# Designing a minibinder against a Muribaculum Ig-like domain

The target is a bacterial Ig-like domain-containing protein from Muribaculum.

Target sequence: MASKRHISNSPYILFDGPSKPTPISRLVDSVVELQAVTLQPESSSFSVNSGVAAFTLTNDSERNIEFGVRYLIGFKGSDGIWYRLPHPGIWEDMGIVIKPTGKYTIKAALNPKLNRNKPGTYRLYKQIQFTDEEAPVWLMTEFRLE

Starting binder sequence: MKARILSLEVDVEKKGDIYTVDFEFIVESENIVVRLKATAKVRKKDIEKLFRKALRRVLEPFGIEPEE

Predicted structure:
Amino acid sequence: MASKRHISNSPYILFDGPSKPTPISRLVDSVVELQAVTLQPESSSFSVNSGVAAFTLTNDSERNIEFGVRYLIGFKGSDGIWYRLPHPGIWEDMGIVIKPTGKYTIKAALNPKLNRNKPGTYRLYKQIQFTDEEAPVWLMTEFRLE
Amino acid sequence: MKARILSLEVDVEKKGDIYTVDFEFIVESENIVVRLKATAKVRKKDIEKLFRKALRRVLEPFGIEPEE
Repeated sequence: MASKRHISNSPYILFDGPSKPTPISRLVDSVVELQAVTLQPESSSFSVNSGVAAFTLTNDSERNIEFGVRYLIGFKGSDGIWYRLPHPGIWEDMGIVIKPTGKYTIKAALNPKLNRNKPGTYRLYKQIQFTDEEAPVWLMTEFRLE
Repeated sequence: MKARILSLEVDVEKKGDIYTVDFEFIVESENIVVRLKATAKVRKKDIEKLFRKALRRVLEPFGIEPEE
């Protein structure tokens, strides 16, 4: 007698059912902390009813970094496991390069009407790449909804 | 703030009343470069609207809102 959420190609996902969302560990192998590239929320907390949470990505390195518009939002389940908050819709084919000393604001959609977000601790995961390296890396920062 | 269009490449294919518009838009301001690549199928009358939407999107990271 399990309840089932509508998860699939739908742009709208109700997040208050018993269905299991995707664990972050299946999507992100590891995260790194870089000394010269930082990812920080622009507020200590955001409202559970907020449509957007804003984050500043700062490039204090001497290298260019590049990334697309994709991100992942994680929430901590009662079992202690981090799960992906679904993102409805399609990611644009948009690329960004931040040169040294540059800053970029990531506006992460929270979709409160679809997800019915709960107070708690969340994580933003953002993949970036130094343009002179072969492989991208994952950055992570925590934020709260209240 | 100054934003510079580095490139706008457009490829258009017409089949009947439908235009397939394939474009790449590259804009630079200060220490940020933004590239938007998209394909859309639209009627002729909607092509201007398509590019106004694209311009708004690539300028959003710079806080620039083009006049409607």

Every structure and outcome here is a computed prediction, and no binding has been measured.

## R57L

What happens when R57, in the binder's helix, becomes leucine? The substitution is expected to hurt badly. Arginine packs against the target's E92 and M94 and forms a salt bridge with E92. Leucine keeps only the E92 packing, so leaving that acid without a positive partner probably costs something. The starting design remains the parent.

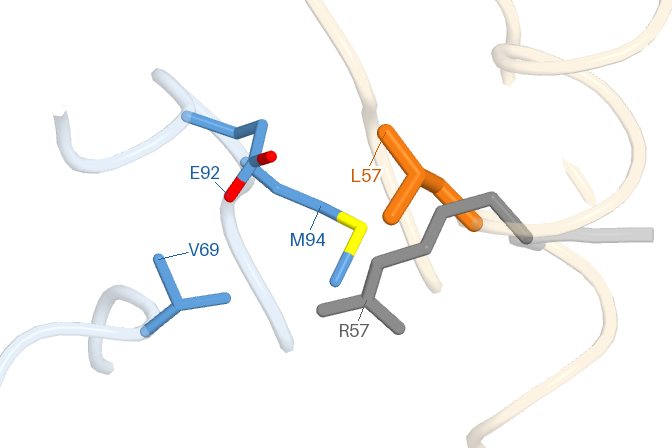
R57L beside target V69, E92 and M94, with the old side chain gray, the new one orange and target residues blue. Throughout, dashed lines are the polar contacts of just the one model drawn; the description keeps to bonds found in a majority of the models.

## N31P, K37R and E68N

How do two loop substitutions fare alongside a lysine-to-arginine swap in the third strand? They are expected to help, and this variant becomes the parent. P31 gives up hydrogen bonds to target P100 and T101 but keeps the backbone bond to K99 and the packing on K99 and G102. R37 holds target D93 as lysine did, and N68 has no steady contact. The binder's E30 gains a salt bridge to K99. Proline may stiffen the loop, but no single substitution can take the credit.

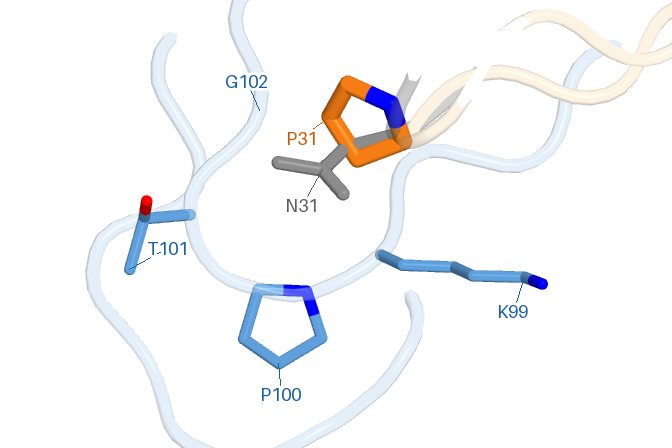
N31P with target K99, P100, T101 and G102.

## I32Q

Can glutamine replace I32 in the binder's third strand? It is expected to hurt greatly, and the binder can no longer be placed reliably on the target. Isoleucine rests against the target's I98, a hydrophobic neighbor that probably suits a polar amide poorly.

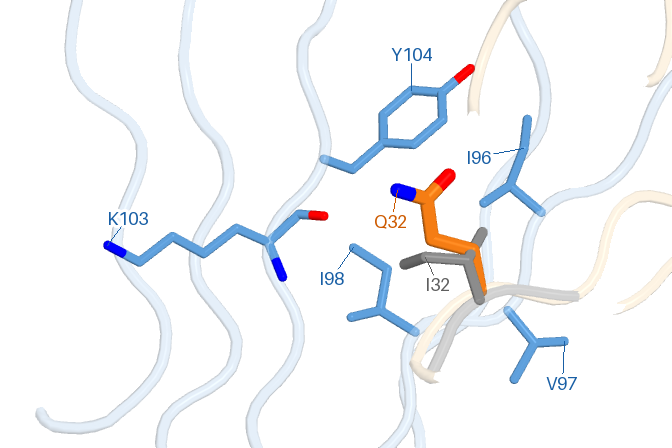
I32Q overlaid on the parent's pose, near target I96, I98 and Y104.

## F25L, E30D and R57I

What comes of shortening these three side chains? The combination is expected to hurt. Binder position 25 has no steady target contact either way, and D30 keeps the salt bridge to target K99 without packing against it. I57 only grazes target E92 and M94, while the binder's R35 loses its bridge to D93. Weaker pairing with the two target acids is a plausible cause.

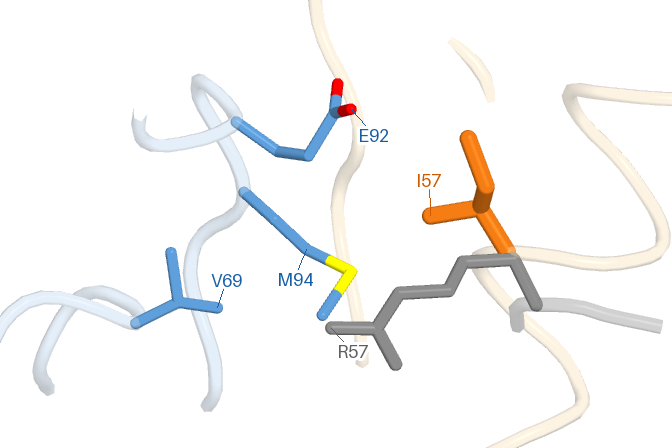
R57I with target V69, E92 and M94.

## E30D, R35M and P61F

And if E30D comes with methionine in the strand and phenylalanine in the helix? This is expected to hurt considerably. M35 keeps the backbone hydrogen bond to target G95 but cannot form a salt bridge with D93, although the binder's R37 picks one up. F61 adds target I96 to proline's contacts with M94 and Y104, while binder residues 30 and 31 stop packing on K99. Extra hydrophobic contact does not guarantee a gain.

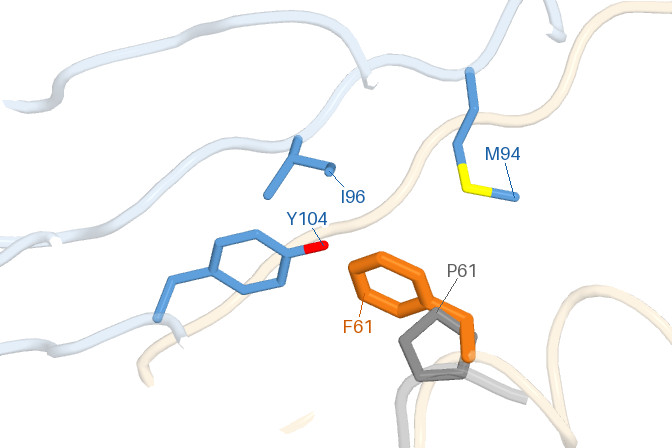
P61F near target M94, I96 and Y104, with the parent overlaid on the new pose.

## I32M, R35L and R57K

Will the binder accept methionine at 32 while giving up two arginines? The variant is expected to hurt a great deal. M32 reaches target I96 and Y104 as well as I98, but L35 loses the D93 salt bridge. K57 keeps the E92 bridge and lets go of M94. The cost may lie in the lost charge or in methionine's different shape.

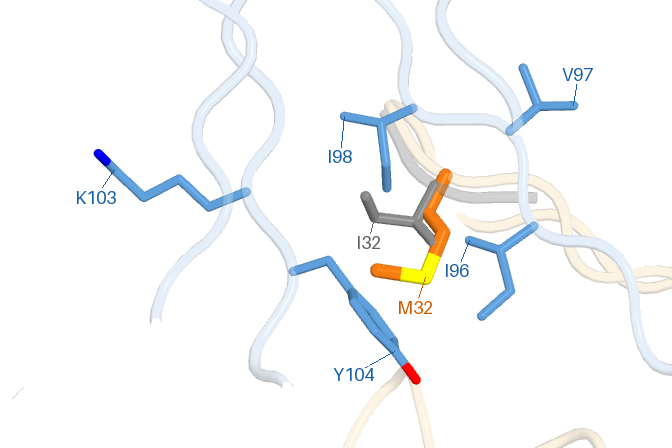
I32M with target I96, I98 and Y104.

## V34W, R35M and P61A

What about tryptophan and methionine side by side in the strand, with alanine in the helix? Together they are expected to hurt severely, leaving no dependable model of the complex. The parent's V34 and P61 both lie against target M94, and R35 pairs with D93. Tryptophan may crowd this surface, though the other two substitutions could also be responsible.

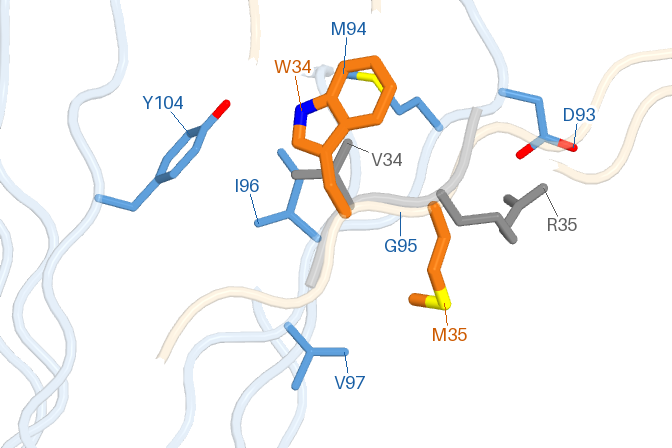
R35M and V34W near target D93, M94, G95 and I96.

## E60Q

Does the charge on the helix residue E60 matter? Removing it is expected to make little difference, so the parent stays. Glutamate only brushes the target's K107, and glutamine has no steady contact, so there is apparently little to lose.

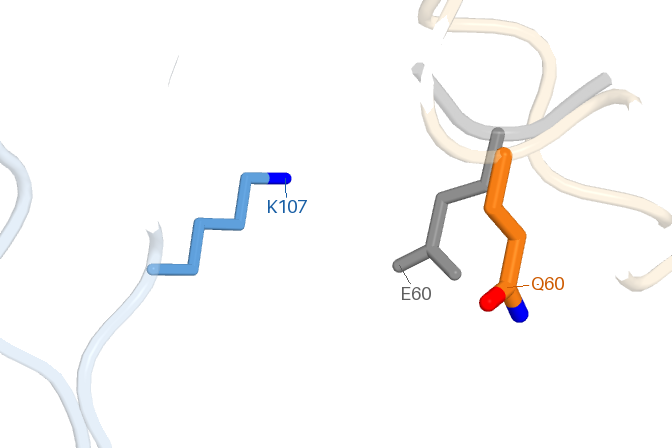
E60Q with target K107.

## R35N, R37K and R57L

What follows from replacing three interface arginines at once? This is expected to hurt heavily. N35 keeps only its backbone bond to target G95, K37 hardly reaches D93, and L57 loses the E92 salt bridge and the M94 packing. R57L is already costly alone, so the share of the other two is uncertain.

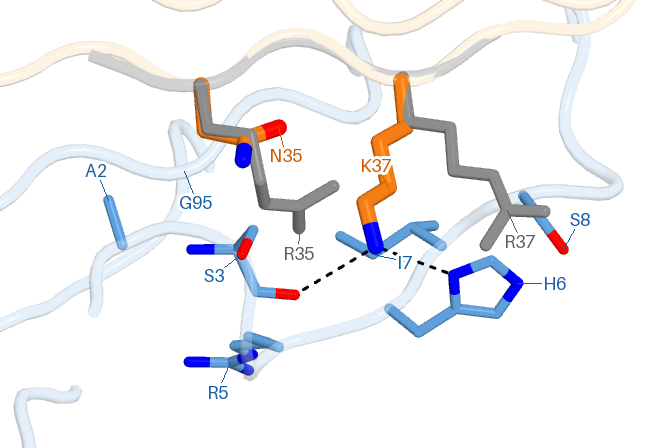
R35N and R37K near target G95 and residues from A2 to S8, with the parent overlaid on the new pose.

## E28S

How does serine do in place of E28, in the binder's second strand? It is expected to leave binding about the same, and it is not carried forward. The salt bridge to target K99 disappears, but the binder's E30 also pairs with that lysine and may be enough.

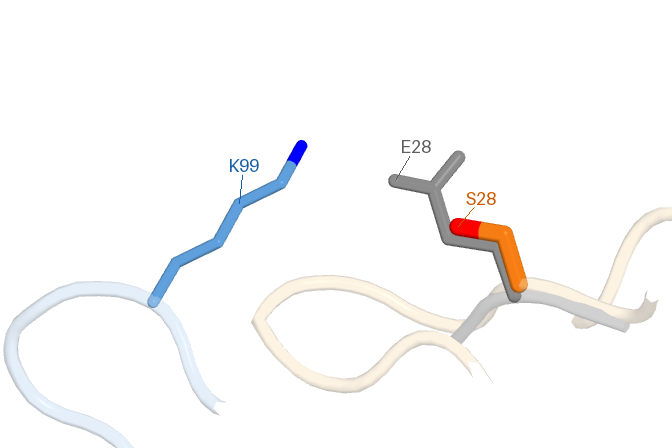
E28S with target K99.

## V27F, P31L and R57K

Suppose the second strand gains phenylalanine, the loop leucine and the helix lysine? Little change is expected, and the parent is kept. F27 has no steady target contact. L31 retains the backbone bond to target K99 and the packing on G102, while K57 preserves the E92 salt bridge. The binder's E30 loses its bridge to K99 as E60 gains one to K107. Lysine's showing suggests that charge at 57 matters more than touching M94.

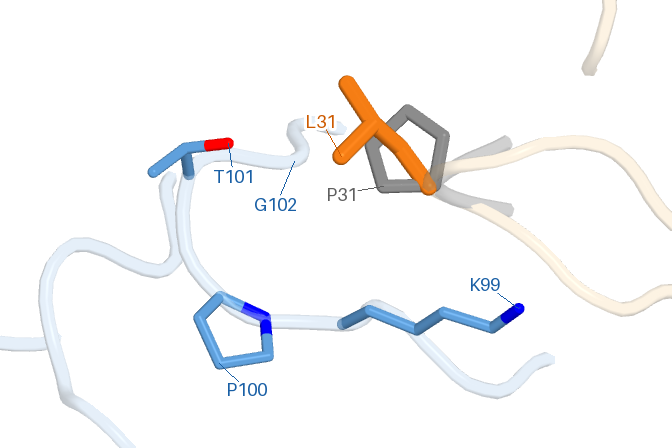
P31L with target K99, P100, T101 and G102.

## I32L, V33D and R37Y

How does the third strand take leucine, aspartate and tyrosine? The set is expected to hurt sharply. L32 spreads onto target I96 and Y104, and Y37 keeps arginine's contacts with D93. D33 holds the backbone bond to target V97 and forms a salt bridge with K99, but the binder's E28 and E30 both lose theirs. Aspartate also favors strands much less than valine does, which may contribute.

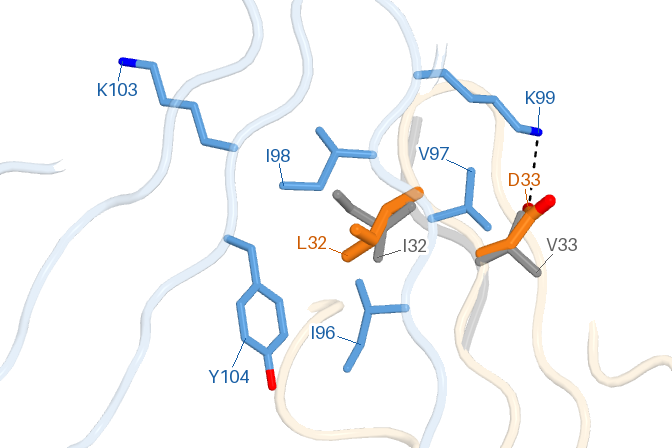
I32L and V33D with target I96, V97, I98, K99 and Y104.

## V58Y

Is there room for tyrosine at V58 in the binder's helix? This lone substitution is expected to hurt badly. Neither side chain touches the target steadily, so the contacts do not explain the result. The large ring may disturb the binder's own packing.

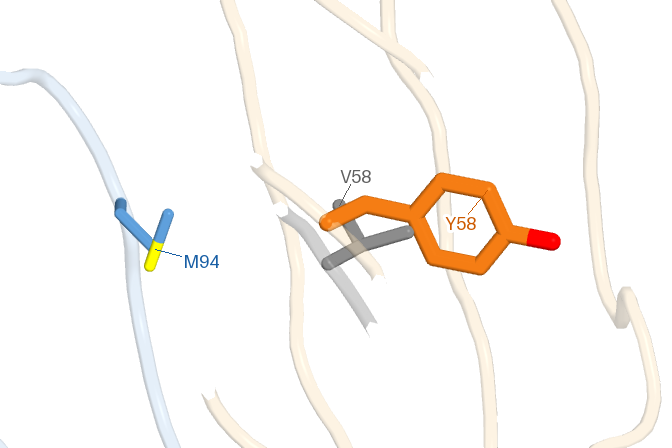
V58Y near target M94.

## P31K, R57F and V58E

What if the loop takes lysine while the helix takes phenylalanine and glutamate? These are expected to hurt greatly. K31 adds a hydrogen bond to target T101, but F57 cannot bridge to E92, and E58 brings a charge to the edge of hydrophobic M94. The binder's E30 and R35 lose their salt bridges too. Both helix positions are sensitive when changed alone, making them the likely suspects.

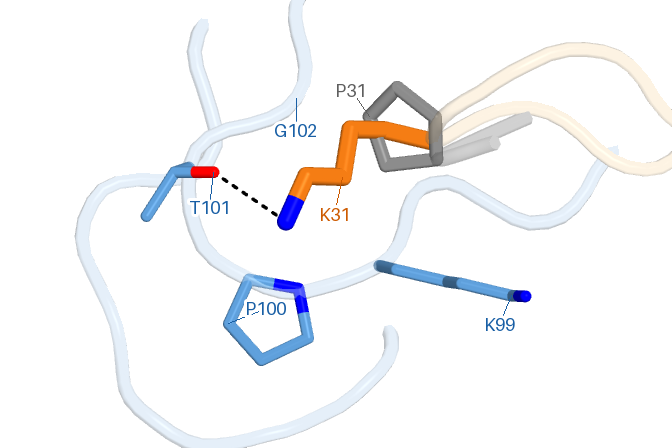
P31K with target K99, P100, T101 and G102.

## P61L

What does leucine do in place of the binder's P61? It is expected to hurt. Proline packs on target M94 and Y104, whereas leucine touches only M94. The compact ring may fit this spot better, or help shape the end of the helix.

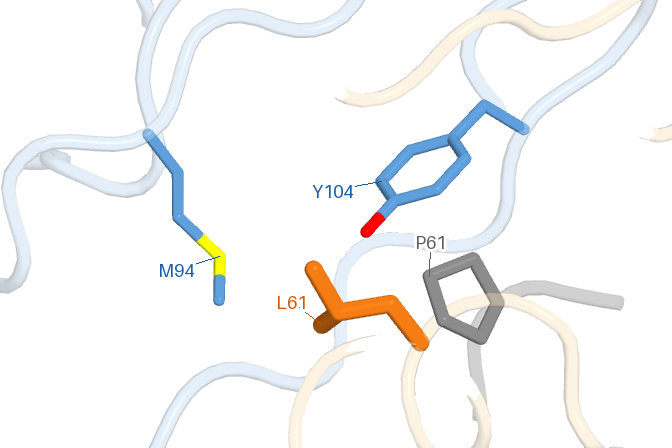
P61L with target M94 and Y104.

## A54K

How about lysine for A54 in the binder's helix? It is expected to help, and the variant becomes the parent. Neither residue contacts the target steadily. The binder's L36 now packs on target M94, but it does so in many poorer variants too, so the contacts leave the gain unexplained. Longer-range attraction to the target's acidic E92 is one possibility.

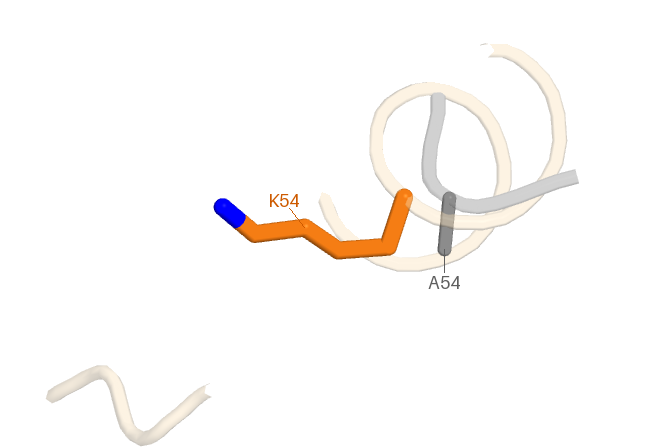
A54K, with no target residue close enough to be drawn.

## E30A, V33Q and V34S

What if a loop glutamate becomes alanine and two strand valines turn polar? The variant is expected to hurt. A30 loses contact with target K99, while Q33 keeps the backbone bond to V97. S34 only skims target M94 and I96, where valine packed. A hydroxyl probably suits that hydrophobic surface poorly, and losing two valines may loosen the strand.

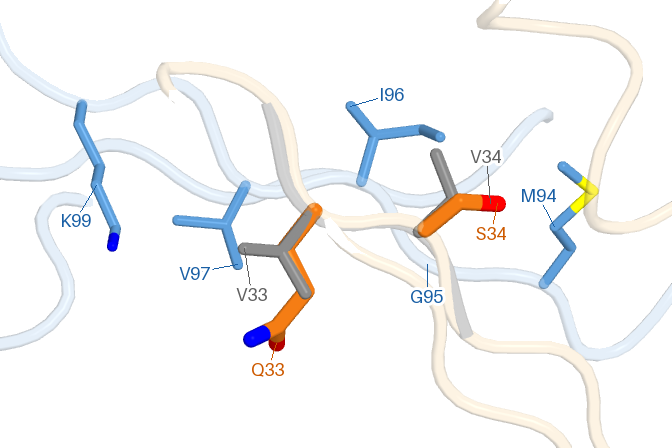
V33Q and V34S with target M94, G95, I96, V97 and K99.

## E30N, P31A and P61V

Can the binder trade both interface prolines and neutralize E30? Doing so is expected to hurt considerably. N30 loses the salt bridge to target K99, A31 stops packing on G102, and the binder's I32 comes away from I98. V61 still touches target M94 and Y104, so any cost there would be subtler than a lost contact.

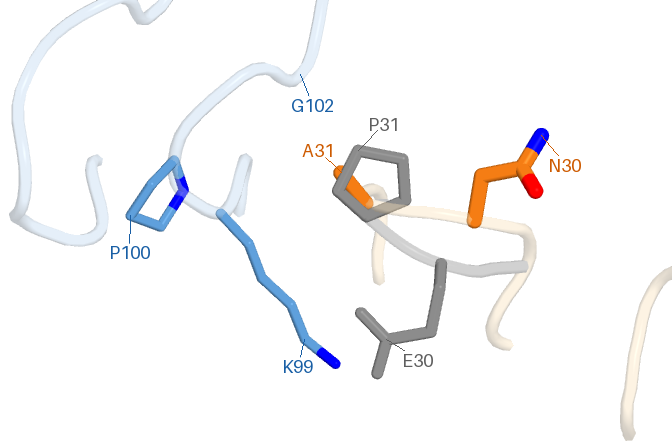
P31A and E30N with target K99, P100 and G102.

## P31A, V34A and R57T

What happens with two alanines and threonine at 57? Binding is expected to stay about the same, so the parent stands. A31 keeps only its backbone bond to target K99, and A34 loses most of valine's packing. T57 touches target E92 and M94 without a salt bridge, but the binder's K54 now supplies one to E92. That handover may explain why losing R57 is tolerated here.

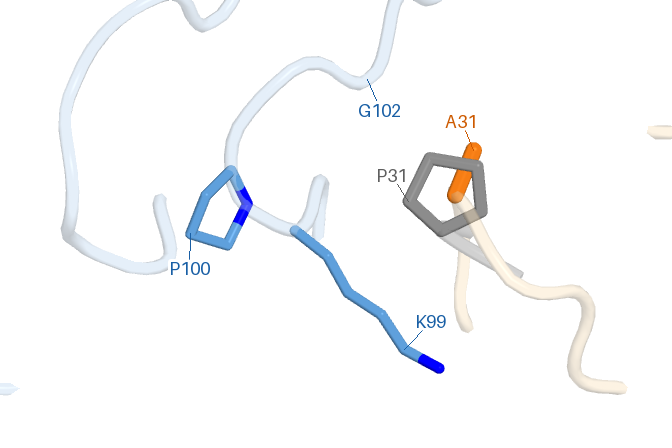
P31A with target K99, P100 and G102.

## The resulting design

The best design carries N31P, K37R, A54K and E68N. It is predicted to bind far better than the starting design, with a confidently modelled interface.

Final binder sequence: MKARILSLEVDVEKKGDIYTVDFEFIVESEPIVVRLRATAKVRKKDIEKLFRKKLRRVLEPFGIEPEN

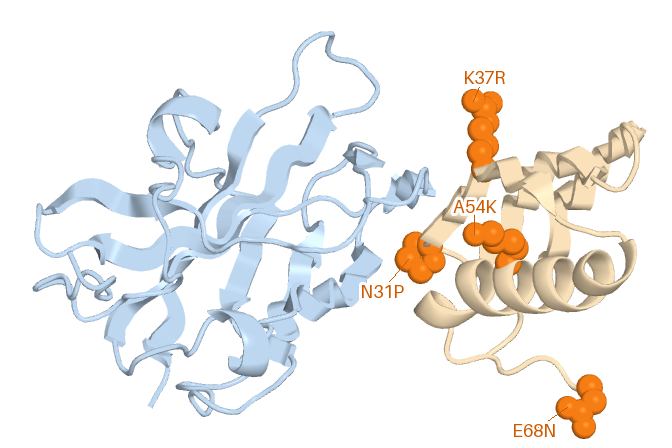
The final complex, with the target pale blue, the binder pale orange and the side chains that differ from the start as orange spheres.

## What this target wants

The predictions favor a binder strand running along target residues D93 to K99, with backbone hydrogen bonds from binder positions 31, 33, 35 and 37 to K99, V97, G95 and D93. Modest hydrophobic side chains cover the neighboring surface: I32 on the target's I98, V34 on M94 and I96, L36 on M94, and P61 on M94 and Y104. Position 34 can accept alanine in at least one combination, and position 31 tolerates several residues.

They also favor a positive partner for target E92, ideally R57 with K54 nearby. Arginine is the safest choice at binder position 35, although it is never changed alone and its D93 salt bridge is absent from the final model. At the other end, the binder's E28 and E30 pair with target K99, and E28 can be spared.

The predictions argue against a polar residue at binder position 32, a bulky ring at 58, replacing P61, and leaving target E92 without a positive partner. Polar or very large side chains at 34 also look risky, and added contacts alone are no sign of a better design.